The target was a DUF721 domain-containing protein from Cytophagia. Its binding site was mostly helical, with nonpolar side chains and exposed backbone groups lying among charged residues. The binder was an 87-residue minibinder that met this surface with three helices.

Target sequence: MDSPFKSQNSKEHARKNDSQSLKDAIESLLKVYQLESKFQESYISANWEQIVGKPISSRTTEVYVSKEKLFVNINSAPLKKELLLAKQKLIQLINQAANKEIVKDIIFL

Starting binder sequence: MTELEKEVKKLHKELLKEIDKSLKELKKVGEEVKSPEAKKDAKEIIKEAKEIIEKYKKPTPKSLKIIYFLYARIELYIELIQISKNN

Computed backbone of the complex, before any changes:
Amino acid sequence: MDSPFKSQNSKEHARKNDSQSLKDAIESLLKVYQLESKFQESYISANWEQIVGKPISSRTTEVYVSKEKLFVNINSAPLKKELLLAKQKLIQLINQAANKEIVKDIIFL
Amino acid sequence: MTELEKEVKKLHKELLKEIDKSLKELKKVGEEVKSPEAKKDAKEIIKEAKEIIEKYKKPTPKSLKIIYFLYARIELYIELIQISKNN
């Protein structure tokens, strides 16, 4: 006898079709299997290509994490400019790989 | 097959559908961008993504993790190519 139930059910159904709902479900499942990454900062430099793919890695001459900052040298001026503008998405990718907020900012060398 | 294994299979399948949508978008922006370097980058990431999807097509928890991470990488490159296109 409760109108809020119908409204809440509609929102839950819409959220289940949302890409964020899929991401939440995957992350919860990976936690159950204990497949969350436990990254050390050195792992990022050792696995840089696996994290960012060949186009970025092939133009990277130096990369390391120190004090929650990623230090990276990109030897392509156009790519460096593009990465500066996409900084937040790069931070998100790195932290997703680490399953931890290991990087809060990027310093382009 | 356990309930967890069934959920892994379900989510892996749904994730591949979302990745297919994202790869189509990456291909589209890669065709539209004028920079030859950006066009080449888009093609390379699409090729790498298809290789990873084929390698991890069996729905295991490890494959789900790897494909989920691939999805985030594709999203980064869509943004990079879109920035290149708008500049």

All structures and binding effects described here were predicted by computation, not measured. Each round made one replacement in the baseline, the best binder up to that point.

## Round 1: Arg73Glu

Arg73, on the binder's third helix, hydrogen-bonded to the backbone of target Gln50 and lay against Val52 and Gly53. With glutamate swapped in, the binder ended up weaker in the prediction, and the baseline stood. Glu73 only grazed target Val52, Gly53 and Leu93. Shorter than arginine and unable to donate a hydrogen bond when charged, it probably had no way to hold the backbone.

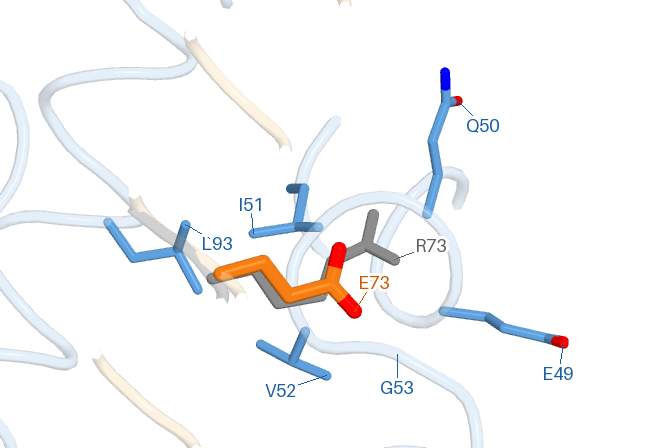
Arg73Glu near target Gln50, Val52 and Gly53, with the old side chain gray, the new one orange and target residues blue. Throughout, dashed lines are the polar contacts of just the one model drawn; some don't hold up in repeat predictions, and the text doesn't count them.

## Round 2: Asp41Glu

On the binder's second helix, Asp41 touched target Pro55 and formed a salt bridge with Arg59. The Asp41Glu variant, built from the baseline, was modelled as the weaker binder. Glu41 kept both contacts, but binder Glu44 left target Pro55 and binder Ser84 lost its hydrogen bond to target Glu82. The extra methylene may have shifted the fit to accommodate the salt bridge.

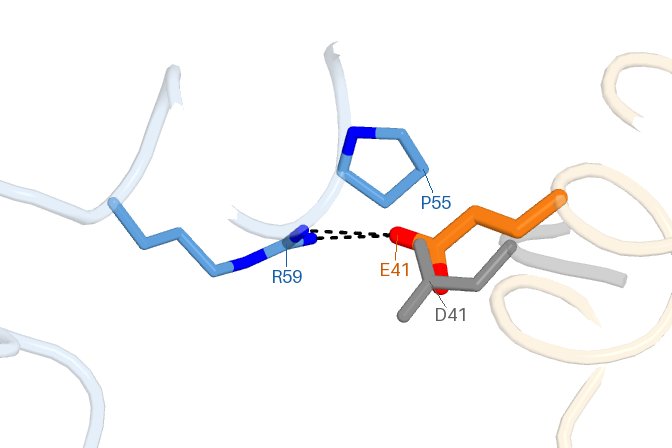
Asp41Glu beside target Pro55 and Arg59.

## Round 3: Tyr77Ile

Binder Tyr77, on the third helix, nestled against target Val52, Pro55 and Ile56 and hydrogen-bonded to the backbones of Val52 and Ile56. For Tyr77Ile, the predicted outcome was a loss of affinity. Ile77 reached only Pro55, and binder Arg73 lost its bond to target Gln50 while picking up Leu93. A short, branched hydrocarbon apparently could not replace tyrosine's reach and polar tip.

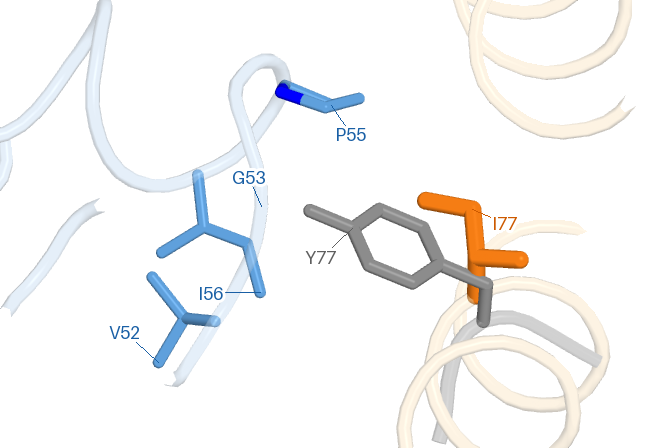
Tyr77Ile with target Val52, Pro55 and Ile56.

## Round 4: Tyr77Ala

Tyr77Ala cut the same binder side chain, which spanned target Val52, Pro55 and Ile56, down to a methyl group. This variant was expected to lose affinity. Ala77 made no lasting contact with the target, and binder Arg73 traded target Gln50, Val52 and Gly53 for Leu93. This suggested that the tyrosine also helped to position the arginine one helical turn away.

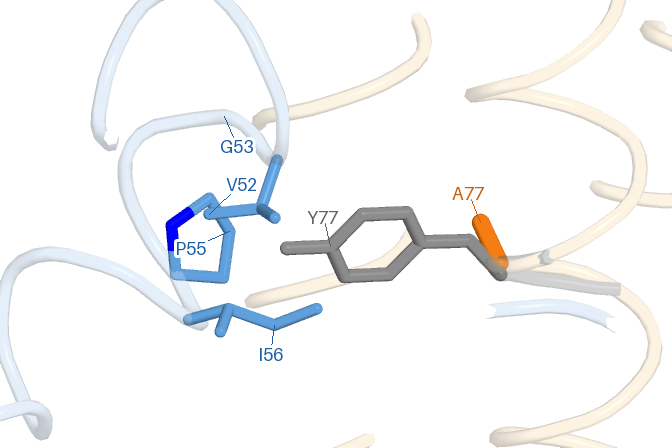
Tyr77Ala facing target Val52, Gly53, Pro55 and Ile56.

## Round 5: Tyr77Trp

Tyr77Trp put a larger aromatic ring where the binder's tyrosine bonded to the backbone of target Val52 and Ile56. On the prediction, I'd call it a loser for binding. Trp77 rested on target Pro55 and Ile56 but made neither hydrogen bond, while binder Asp41 and Leu80 lost touch with Pro55 and Ile56, respectively. Aromatic bulk seemed insufficient without a well-placed hydroxyl.

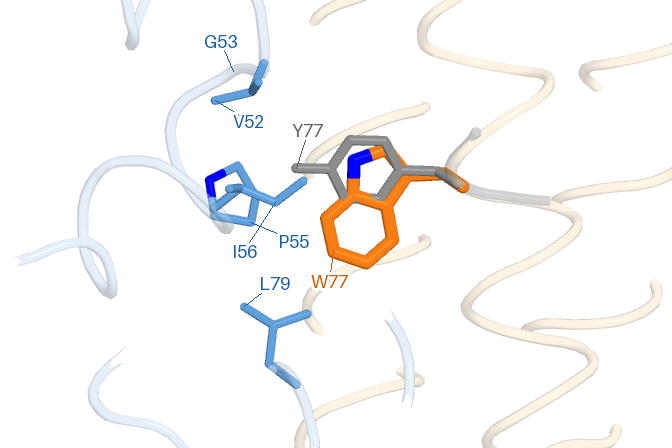
Tyr77Trp among target Val52, Pro55, Ile56 and Leu79.

## Round 6: Leu80Lys

Leu80, on the binder's third helix, sat against target Ile56, Glu82 and Leu83. Taken alone, Leu80Lys was predicted to bind less tightly than the baseline. Lys80 formed a salt bridge with target Glu82 and touched Leu79, but gave up Ile56 and Leu83. The new charge pair probably did not repay the loss of that nonpolar packing.

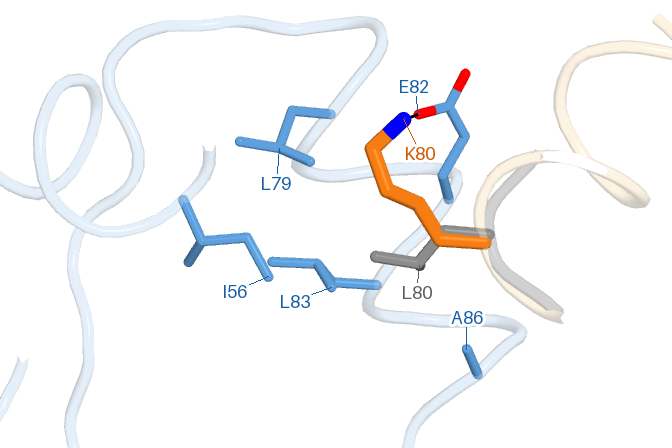
Leu80Lys near target Ile56, Leu79, Glu82 and Leu83.

## Round 7: Leu76Tyr

Binder Leu76, also on the third helix, contacted target Lys89 and Leu90. Swapping in tyrosine left predicted binding about level with the baseline, so leucine stayed. Tyr76 kept those partners and added target Ile56, Leu83, Ala86 and Leu93, while the backbone of binder Tyr68 lost a hydrogen bond to target Gln96. There was room for the ring, but the cost of fitting it may have offset the wider contact.

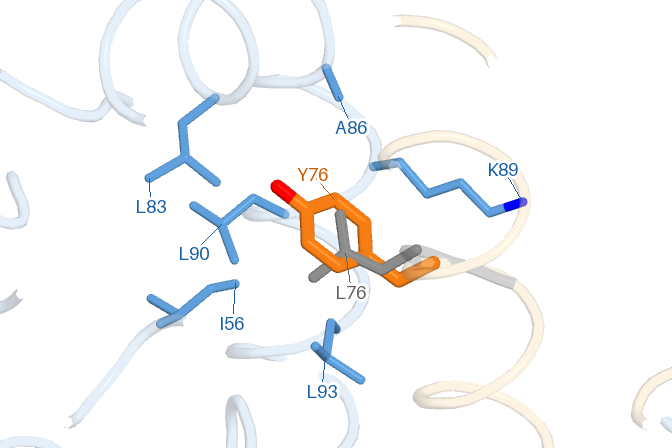
Leu76Tyr among target Ile56, Leu83, Ala86, Lys89, Leu90 and Leu93.

## Round 8: Ser84Ala

Near the end of the binder's third helix, Ser84 hydrogen-bonded to target Glu82. Built from the baseline, the Ser84Ala variant was computed to be the stronger binder and was carried forward. Ala84 scarcely brushed Glu82, so the contacts did not explain the gain. Alanine favors a helix more than serine does, and an exposed hydrogen bond, competing with water, may have been worth little.

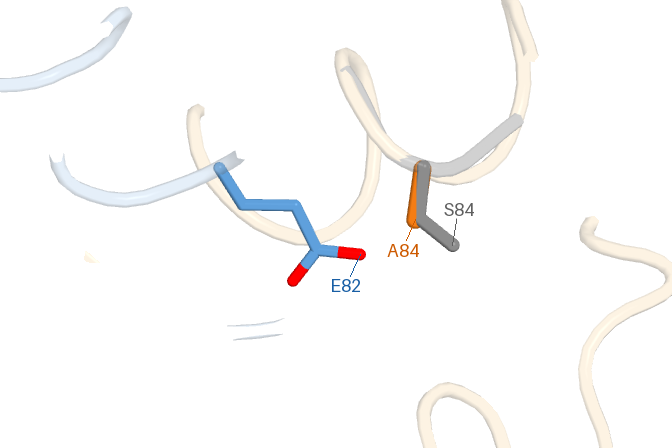
Ser84Ala beside target Glu82.

## Round 9: Tyr77Glu

In the new baseline, binder Tyr77 still bonded to the backbone of target Val52 and Ile56 and leaned on Pro55 and Ile56. The predicted outcome for Tyr77Glu was a large loss of affinity. Glu77 found no stable partner, and binder Leu80 and Glu48 lost their packing against target Ile56 and Lys54, respectively. Besides removing the ring and hydroxyl, the replacement likely left an unpaired negative charge facing nonpolar groups and backbone carbonyls.

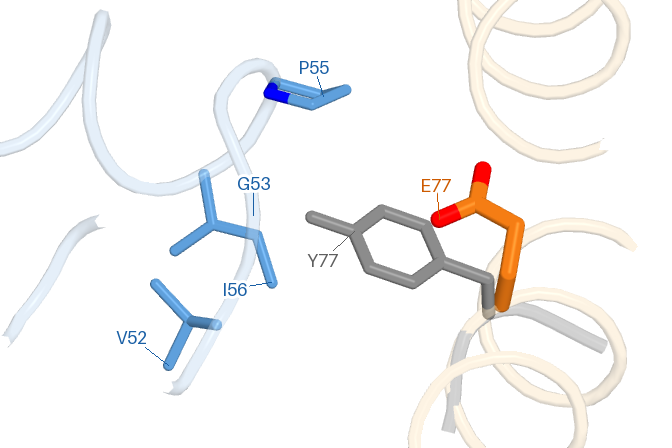
Tyr77Glu opposite target Val52, Pro55 and Ile56.

## Round 10: Glu14Asp

Glu14, on the binder's first helix, lay against target Leu22. The Glu14Asp variant was expected to keep roughly the baseline's affinity and was not adopted. Asp14 still reached Leu22, although binder Leu4 lost contact with target Leu29. With no salt bridge to the target to preserve, side-chain length probably mattered less here than at binder position 41.

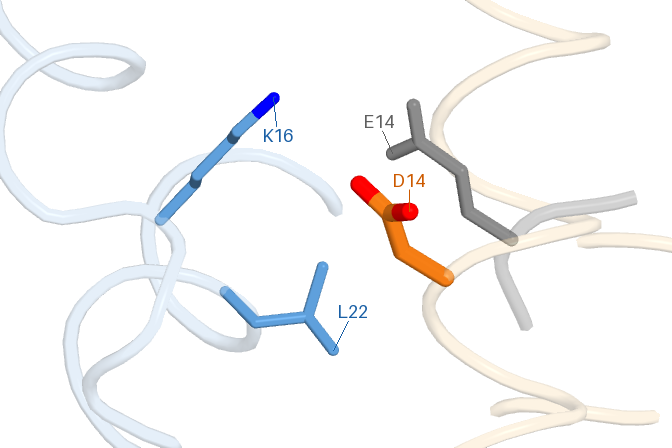
Glu14Asp near target Lys16 and Leu22.

## Round 11: Ala72Leu

Ala72, on the binder's third helix, only skimmed target Leu93 and Gln96. I'd call Ala72Leu a predicted winner for binding, and it joined Ser84Ala in the baseline. Leu72 settled against target Gln92 and Gln96, and binder Arg73 gained contact with target Leu93. Filling this underused space apparently outweighed the loss of hydrogen bonds from binder Lys65 to target Leu35 and from binder Tyr68 to target Gln96.

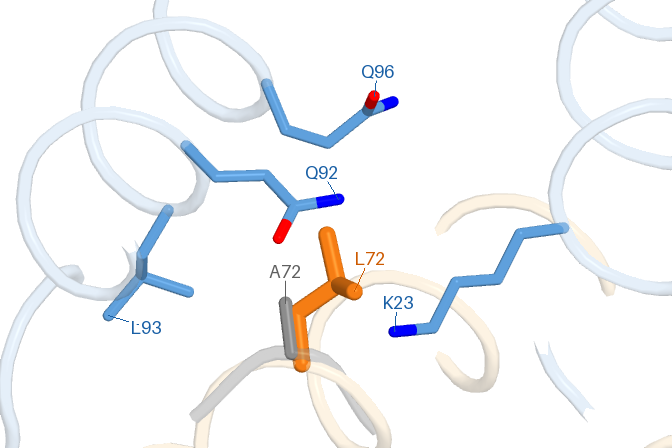
Ala72Leu with target Gln92, Leu93 and Gln96.

## Round 12: Asp41Ile

Asp41Ile removed the charge from the binder residue that touched target Pro55 and paired with Arg59. On its own, this replacement was modelled to make binding far less tight. Ile41 kept Pro55 but could form no salt bridge, and binder Glu44 came away from target Lys54 and Pro55. Together with Asp41Glu, this suggested that the position needed both a negative charge and a short side chain.

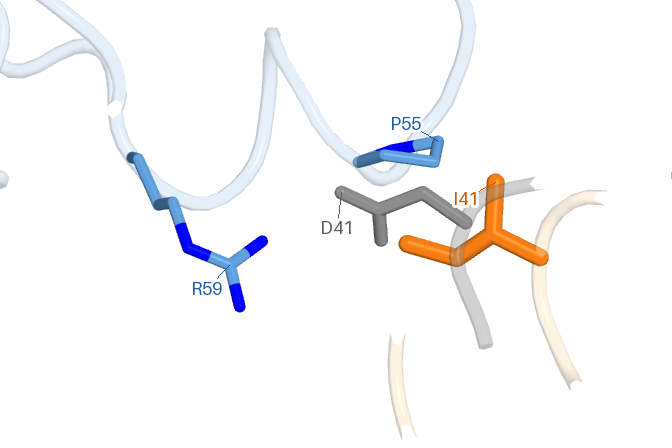
Asp41Ile beside target Pro55 and Arg59.

## Round 13: Tyr71Phe

Tyr71, on the binder's third helix, rested against target Lys23. With phenylalanine swapped in, the design was predicted to bind much like the baseline, which was retained. Phe71 made the same contact, so the ring seemed to do the work. The hydroxyl here, unlike that of binder Tyr77, had no bond to the target to lose.

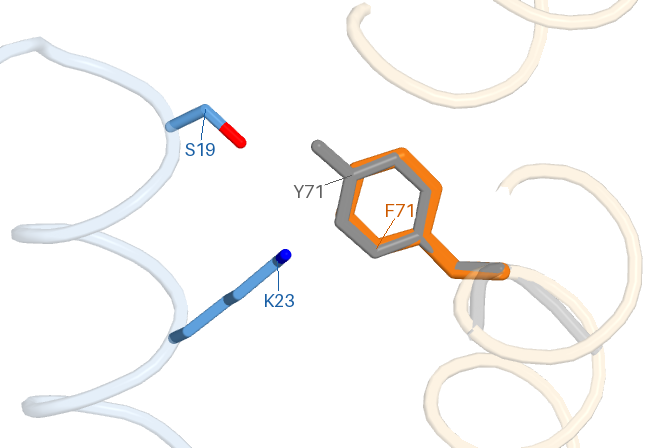
Tyr71Phe near target Ser19 and Lys23.

## Round 14: Ile83Val

Late in the binder's third helix, Ile83 contacted target Glu82 and Leu85. The Ile83Val variant made from this baseline came out as the weaker binder in the prediction. Val83 touched the same residues, so no lost partner accounted for the result. With one carbon fewer, valine may simply have covered them less fully.

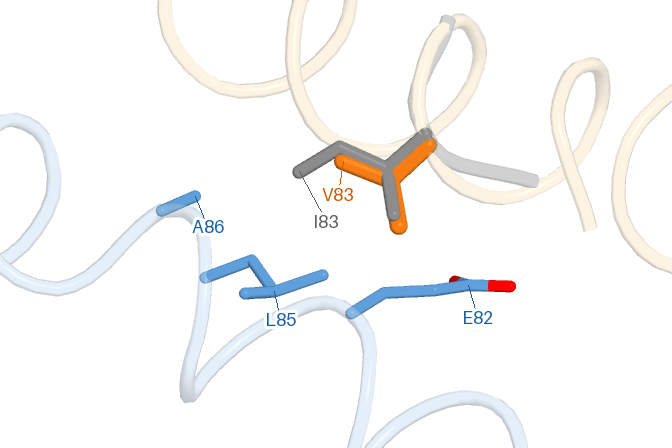
Ile83Val with target Glu82, Leu85 and Ala86.

## Round 15: Arg73Tyr

Binder Arg73 now lay along target Val52, Gly53 and Leu93 and still bonded to the backbone of Gln50. For Arg73Tyr, the computed outcome was a large drop in affinity. Tyr73 preserved the packing but not the hydrogen bond. Binder Asp41 also lost its salt bridge to target Arg59, and binder Glu44 left target Lys54 and Pro55, so the rigid ring may have unsettled the second helix as well.

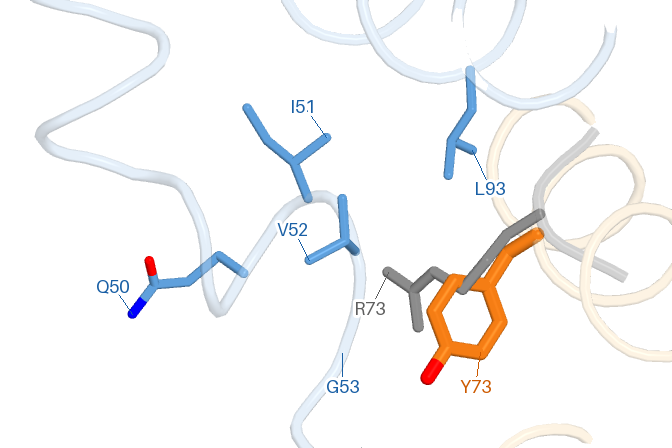
Arg73Tyr among target Gln50, Val52, Gly53 and Leu93.

## Round 16: Phe69Val

Phe69, on the binder's third helix, touched target Ile51, Leu93, Gln96 and Ala97. The Phe69Val variant was expected to gain affinity and became the baseline. Val69 kept only Gln96 and Ala97, and binder Leu72 left target Gln92. However, binder Glu48 and Lys65 gained hydrogen bonds to the backbones of target Lys54 and Ala97, respectively. The smaller side chain plausibly let the surrounding surfaces seat better.

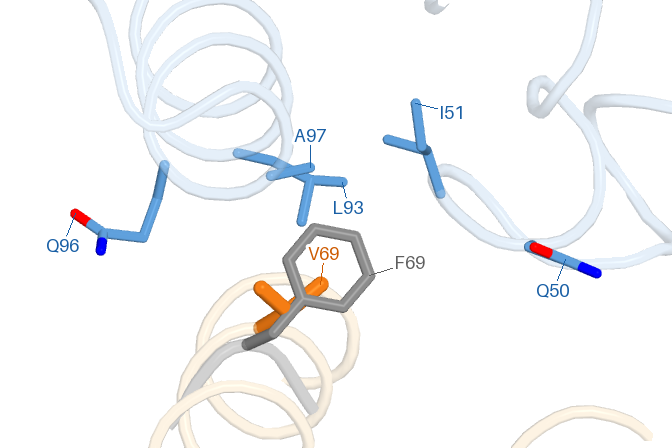
Phe69Val near target Ile51, Leu93, Gln96 and Ala97.

## Round 17: Tyr77Met

Tyr77Met put a flexible nonpolar chain in place of the binder tyrosine that covered target Pro55 and bonded to Val52 and Ile56. I'd count it a loser for predicted binding. Met77 touched only Pro55, and binder Glu48 and Arg73 lost their bonds to the backbones of target Lys54 and Ile51, respectively. Every replacement tried here had lost tyrosine's hydrogen bonds, which made that loss the likeliest common cause.

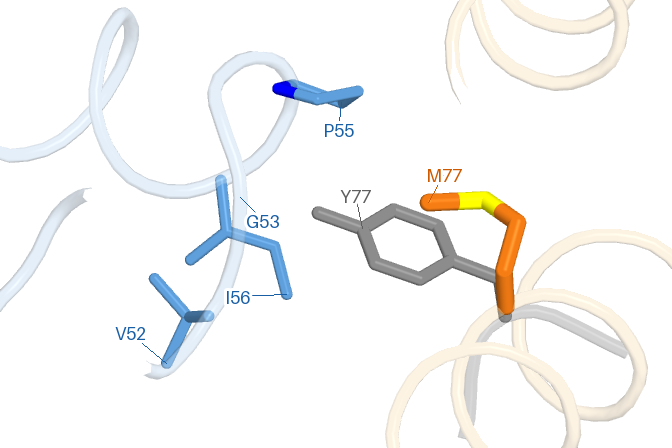
Tyr77Met facing target Val52, Pro55 and Ile56.

## Round 18: Leu4Glu

At the start of the binder's first helix, Leu4 lay against target Leu29, Val32 and Tyr33. Taken alone, Leu4Glu was predicted to bind about as tightly as the baseline, and leucine was kept. Glu4 left those residues for target Phe5, and binder Glu37 no longer packed against target Arg59. A position at the rim of the interface may have had the freedom to turn a charge toward water.

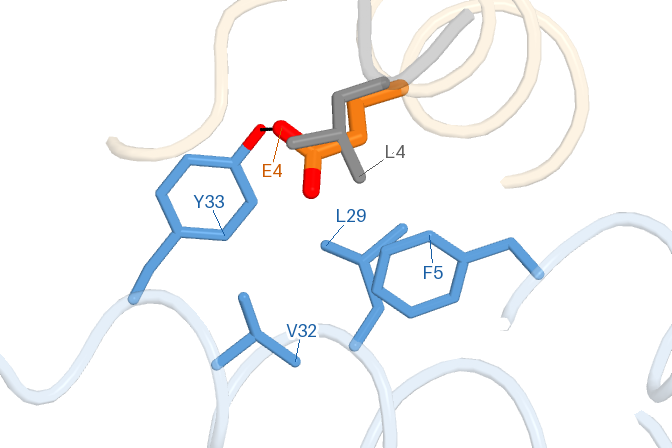
Leu4Glu with target Phe5, Leu29, Val32 and Tyr33.

## The resulting design and the target's preferences

The best design overall was Phe69Val/Ala72Leu/Ser84Ala. It was predicted to bind far better than the starting binder, and its interface was modelled with confidence.

Final binder sequence: MTELEKEVKKLHKELLKEIDKSLKELKKVGEEVKSPEAKKDAKEIIKEAKEIIEKYKKPTPKSLKIIYVLYLRIELYIELIQIAKNN

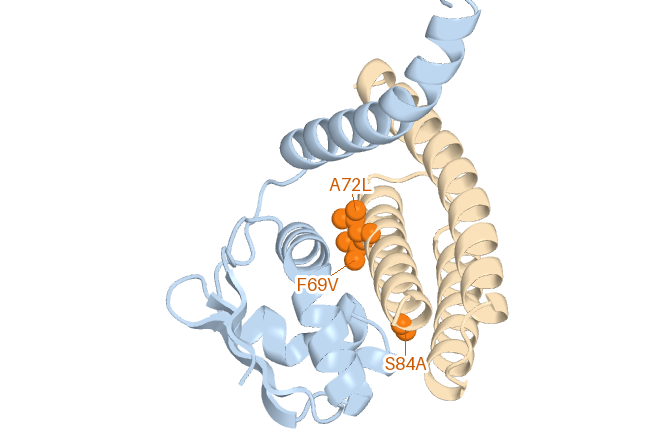
The final complex, with the target pale blue, the binder pale orange and the Phe69Val/Ala72Leu/Ser84Ala side chains as orange spheres.

The predictions favored a precise polar fit to the target stretch from Gln50 to Arg59. On the binder, that meant tyrosine at 77 and arginine at 73 to hydrogen-bond to the target backbone, and a short, acidic aspartate at 41 to pair with target Arg59. Around them, the third helix did best with nonpolar side chains of suitable size: leucine at 72 and 80, isoleucine at 83, a compact valine at 69 and alanine at 84. Binder positions 4, 14, 71 and 76 each tolerated the one alternative tried.

The predictions argued most strongly against glutamate at binder position 77, isoleucine at 41 and tyrosine at 73. They also disfavored every other replacement tried at those positions, lysine at 80 and a smaller side chain at 83. Overall, they favored keeping the backbone hydrogen bonds and the Arg59 salt bridge intact while tuning the size of nearby nonpolar residues.